A binder for this site on CysA, the sulfate/thiosulfate import ATP-binding protein of Dictyoglomus, faced an awkward piece of chemistry. It had to cover greasy and aromatic side chains spread across helices, strands and loops, while accommodating the polar groups among them.

The target sequence: MVFLRVNNVKKSFDGKKVLDRVFMEVNKGERVIIKGPNGIGKTTLLKIIAGIITPDEGSVEFYEKPKISFQFQNAVFLPWLSMKENLALFAKDTEMLNNLIEYFSLKDFLHLYPSELSGGYQQIFSFVRTLSVPHNLLILDEPFKSLDPEMKKKEKNILKKHLEDKKITLLMVSHQEGEEDKEIADQIFTLA

The starting minibinder, 90 residues long: SKYLPEEYIVTIIFDGKAHTFKLWTSLASLHKAIMKYLRDEDPKLFKELEDAAKRGAKVKLIFRDKNGKIVSYGKGFDYELFELMRFRFR

All structures and outcomes here were predicted by computation, and none was measured in a lab.

The first variant, Leu30→Tyr, replaced a leucine in the binder's first helix that only grazed target Trp80. Predicted affinity was far lower than for the starting design. The variant could not be placed reliably on the target, perhaps because the larger ring disturbed the helix's packing.

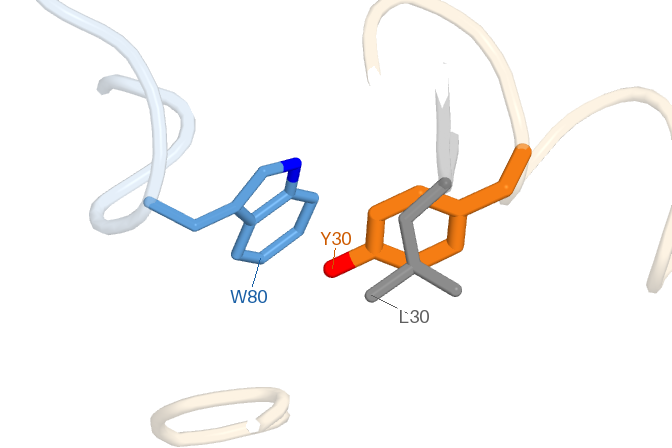
Leu30→Tyr beside target Trp80, with the old side chain in gray, the new one in orange and the target in blue. In every panel, a dashed line is a polar contact in that particular model; the text goes by what most predictions agree on, which may be fewer bonds.

Arg86→Ile, in the third helix, changed an arginine that hydrogen-bonded to the backbone of target Ile52. In a word, the prediction was neutral. Isoleucine made no lasting contact, but binder Glu83 gained a salt bridge to target Lys47, which may have offset the loss. Arg86 stayed.

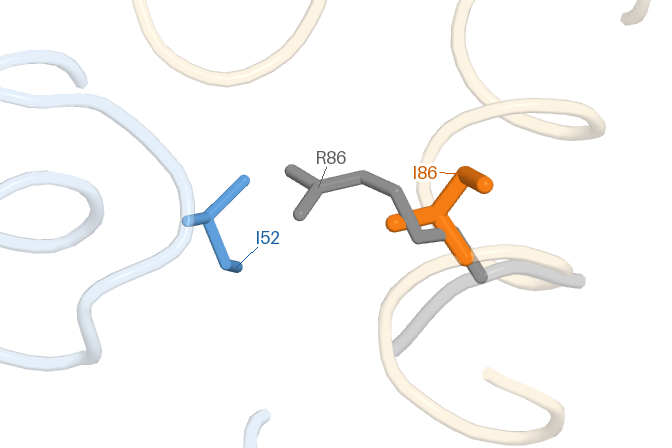
Arg86→Ile with target Ile52.

Ile34→Met + Lys75→Glu altered a first-helix residue and a loop residue, neither in steady contact with CysA. The binder was predicted to hold on far more tightly, and this variant became the running best. Met34 still made no steady contact, and Glu75 just brushed target Pro79 and Trp80.

The pose shifted, however. Binder His31 gained a hydrogen bond to target Trp80 and packing against target Leu81, and binder Leu61 settled against that same tryptophan. Binder Lys2 and Tyr3 let go of target Glu85, and binder Leu27 lost its backbone hydrogen bond. The new seating may explain the gain, though neither substitution could be credited alone.

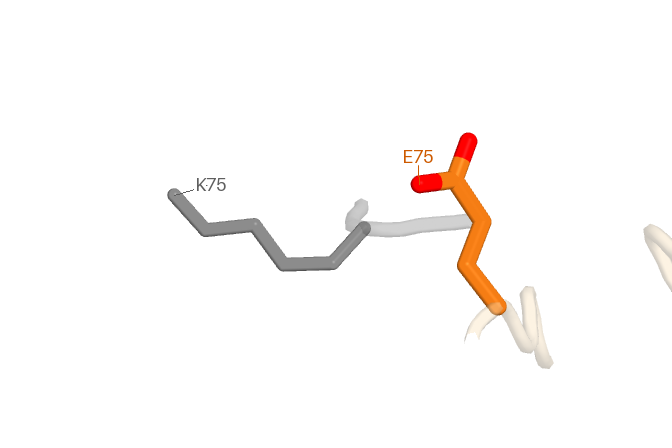
Lys75→Glu, with the old binder laid onto the new pose.

Arg88→Val shortened a third-helix side chain that lay against target Phe90 and Val133. It left an about equally good binder in the prediction and was not kept. Valine retained only the Phe90 contact, suggesting that arginine's charge and reach added little here.

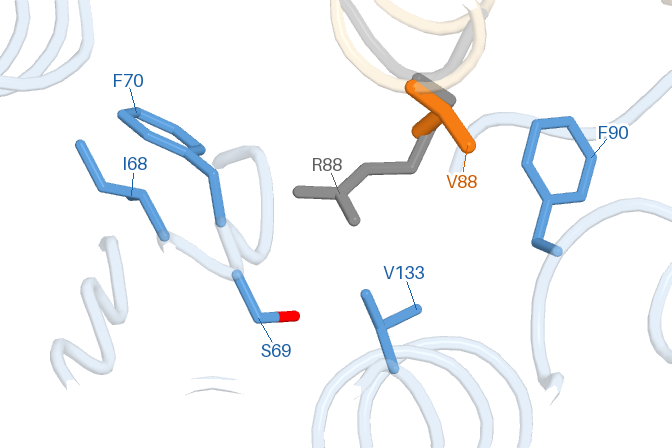
Arg88→Val among target Ser69, Phe70, Phe90 and Val133.

Met85→Tyr + Phe87→Trp enlarged two third-helix residues. The methionine had rested on target Leu78, and the phenylalanine among target Ala50, Ile52, Ile68 and Phe70. The computed change was strongly affinity-reducing. No trustworthy pose emerged; crowding seemed plausible, but either ring could have caused it.

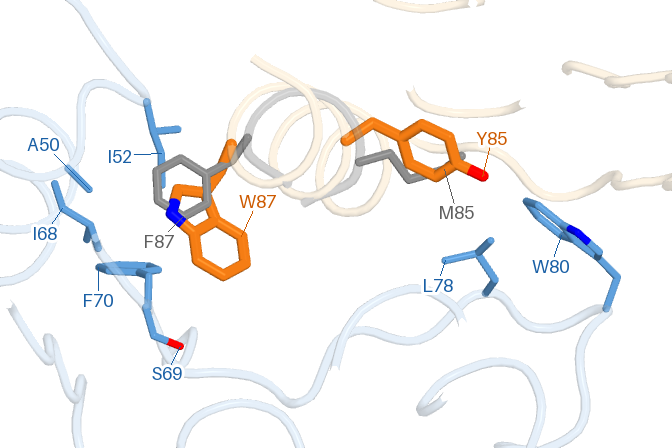
Met85→Tyr + Phe87→Trp with target Ala50, Ile52, Ile68, Phe70 and Leu78.

Tyr73→Val, in the fourth strand, replaced a ring that by now only skimmed target Trp80. Predicted affinity was much higher, making this the running best. Valine touched the tryptophan just as lightly, while binder Glu80 gained packing against target Asn74. The direct contacts explained little, though a compact, beta-branched residue may have suited the strand better.

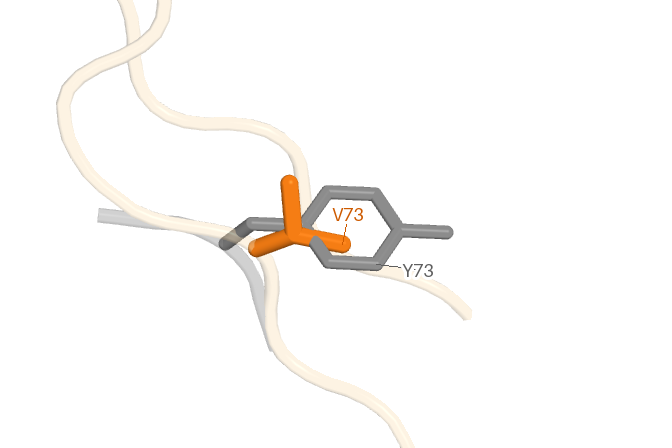
The binder's Tyr73→Val substitution.

Glu80→Phe changed a third-helix glutamate that hydrogen-bonded to target Asn74 and lay against both it and target Val76. If I had to sum up the prediction, it would be much worse. The binder adopted a different pose, with phenylalanine scarcely reaching Val76. Losing the polar partner for Asn74 was a likely cause.

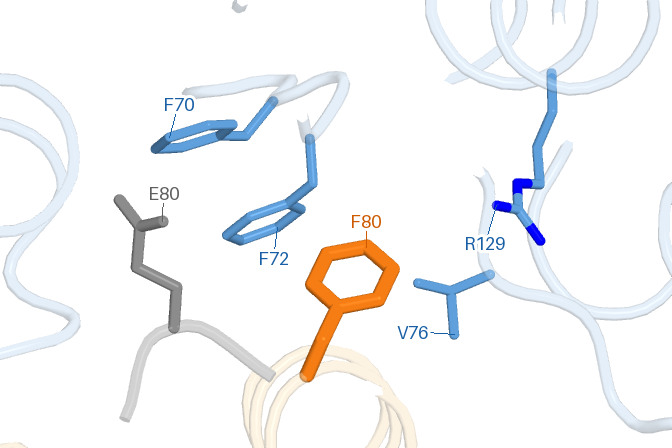
Glu80→Phe with target Phe70, Phe72, Val76 and Arg129, the old binder laid onto the new pose.

His31→Met replaced the first-helix histidine that nestled against target Leu78, Trp80 and Leu81 and hydrogen-bonded to the tryptophan. The modelled grip was looser than that of the running best. Methionine kept the Leu78 and Trp80 packing but lost the hydrogen bond and the contact with target Leu81. New backbone hydrogen bonds from binder Arg88 to the target apparently did not compensate.

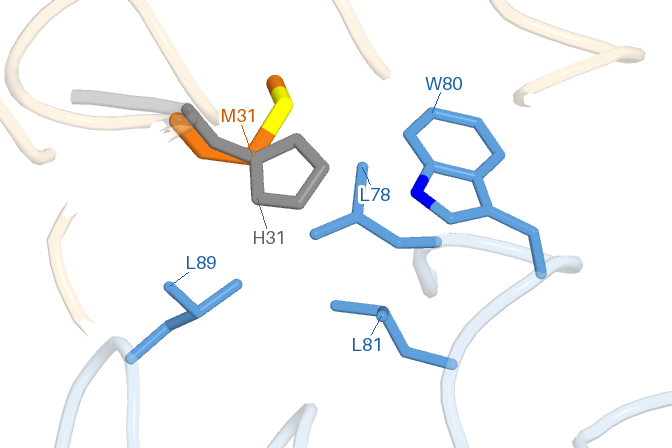
His31→Met with target Leu78, Trp80, Leu81 and Leu89.

Val73→Arg put a long, charged side chain where valine had lightly touched target Trp80. It left a weaker predicted binder. Arginine made the same glancing contact, so the cost may have lain within the binder's own strand.

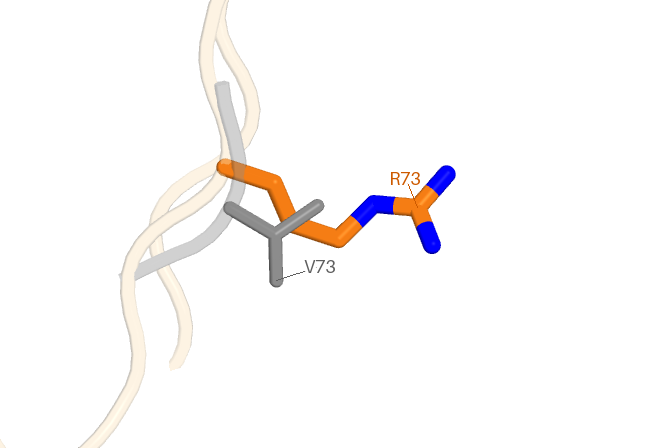
The binder's Val73→Arg substitution.

Val73→Ile added one carbon to the same valine at the fringe of target Trp80. The computed change was roughly affinity-neutral, and valine stayed. Isoleucine also just grazed the tryptophan. Both residues are beta-branched and both outranked tyrosine and arginine, which suggested that this shape suited the strand.

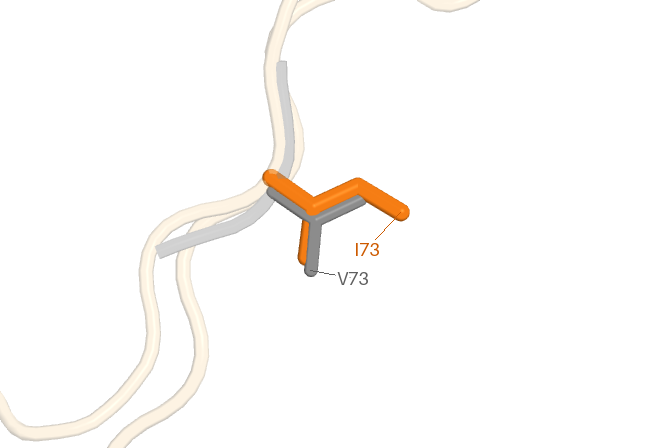
The binder's Val73→Ile substitution.

Gly74→Ile + Arg88→Phe changed a fourth-strand glycine that brushed target Trp80, along with the arginine that now hydrogen-bonded to target Ser69 while lying against target Phe90 and Val133. Expected affinity was far lower. Isoleucine pressed against Trp80, and phenylalanine kept the packing without the hydrogen bond. Among other rearrangements, binder Leu61 lost its contact with Trp80, so bulk at position 74 may have displaced useful packing, although the two effects could not be separated.

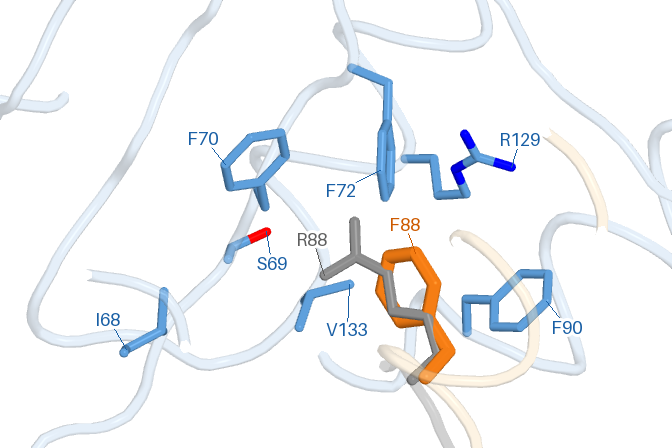
Arg88→Phe with target Ser69, Phe70, Phe90 and Val133.

Glu80→Leu again replaced the glutamate that met target Asn74 and Val76. The prediction, in short, was far worse. Leucine found no steady contact, and the binder sat differently. With both an aromatic and an aliphatic replacement faring badly, the hydrogen bond to Asn74 looked important for setting the pose.

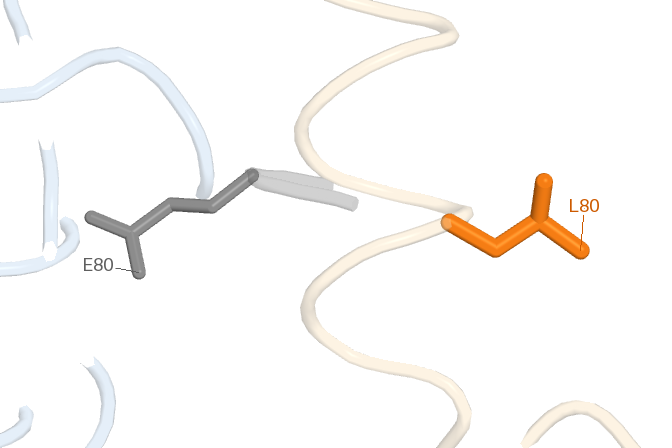
Glu80→Leu, with the old binder laid onto the new pose.

Leu81→Met, in the binder's third helix, exchanged a leucine that touched target Val76, Leu78 and Trp80. The variant was predicted to hold on more loosely than the running best. Methionine traded Val76 for target Pro79, and binder Glu80 lost its packing against target Asn74. Leucine's branched shape probably seated this stretch of helix better.

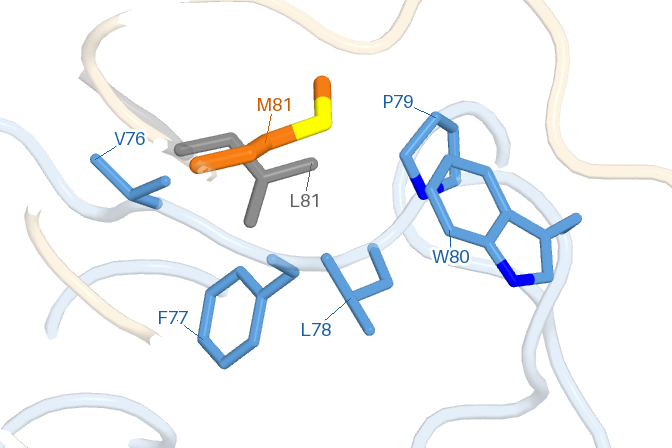
Binder Leu81→Met with target Val76, Phe77, Leu78, Pro79 and Trp80.

Phe89→Asp swapped a third-helix ring that leaned on target Phe90 for a short acid. That left a far weaker binder in the prediction, with no dependable pose. A carboxylate is costly to strip of water and probably made a poor neighbor for this greasy surface.

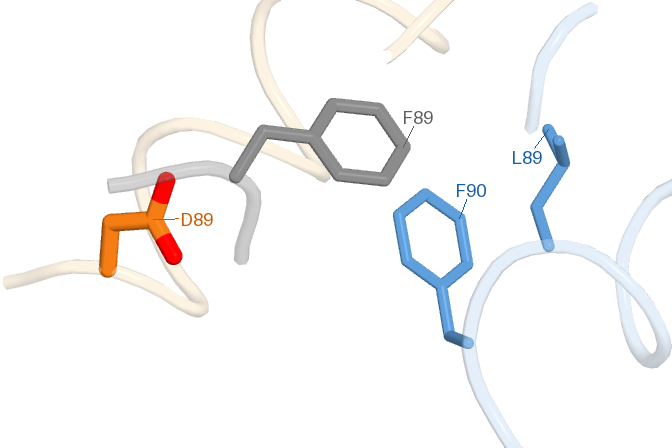
Binder Phe89→Asp with target Leu89 and Phe90, the variant laid onto the earlier design's pose.

Gly74→Phe + Glu83→Tyr replaced the glycine near target Trp80 and a third-helix glutamate that paired with target Lys47 and touched target Ile52. The modelled change was sharply affinity-reducing. Phenylalanine lay against target Pro79 and Trp80, and tyrosine against target Phe72, with the salt bridge gone. The pose shifted, restoring the binder's N-terminal contacts but pulling binder His31 off target Trp80 and Leu81. Either substitution could have been responsible.

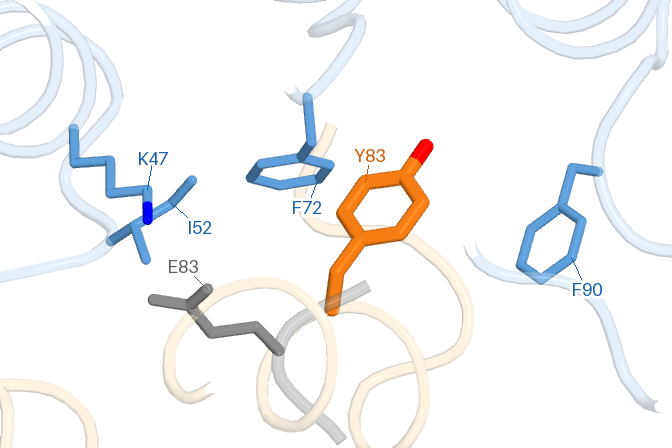
Glu83→Tyr with target Lys47, Ile52, Phe72 and Phe90.

Arg88→Tyr returned to the arginine that contacted target Ser69, Phe90 and Val133. Predicted affinity was higher, and the substitution was kept. Tyrosine preserved the packing and the Ser69 hydrogen bond and added one to the backbone of target Phe70, while binder Leu84 gained contact with target Arg129. A ring tipped with a hydroxyl seemed to suit this mix of greasy and polar neighbors.

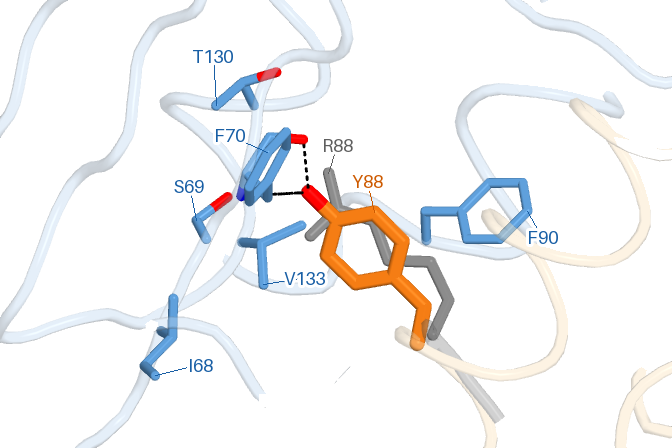
Arg88→Tyr with target Ser69, Phe70, Phe90 and Val133.

The best design overall carried Ile34→Met + Tyr73→Val + Lys75→Glu + Arg88→Tyr. It ranked far above the start, with a confidently predicted interface.

Its sequence: SKYLPEEYIVTIIFDGKAHTFKLWTSLASLHKAMMKYLRDEDPKLFKELEDAAKRGAKVKLIFRDKNGKIVSVGEGFDYELFELMRFYFR

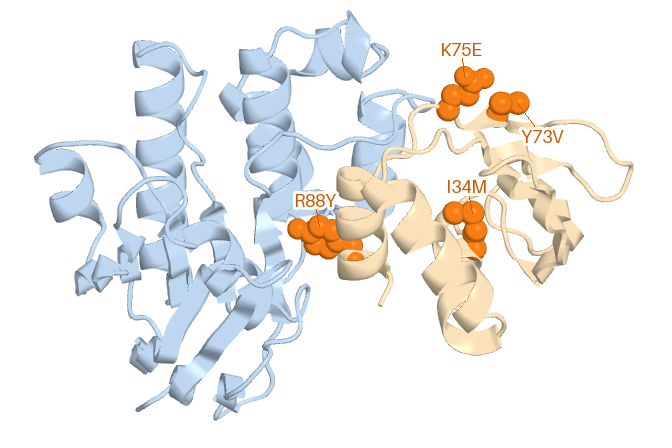
The final complex, with the target in pale blue, the binder in pale orange and the side chains that differ from the start as orange spheres.

For this target, the predictions favored an interface carried by a hydrophobic face of the binder's third helix: Leu81, Leu84, Met85, Phe87 and Phe89. Binder His31, Leu61 and Phe77 gathered around target Trp80. Polar groups were favored where they had partners, with binder His31 bonding to target Trp80, binder Glu80 to target Asn74, and binder Tyr88 to target Ser69 and the Phe70 backbone. Binder Glu83 paired with target Lys47, though its contribution was never isolated. At the binder's margins, the predictions preferred valine or isoleucine at 73, and Met34 with Glu75 as a pair.

They disfavored greasy replacements for binder Glu80, an acid at 89, methionine at 31 or 81, and tyrosine at 30. Extra bulk at 74, 85 and 87 also looked risky, although it was tried only in paired substitutions.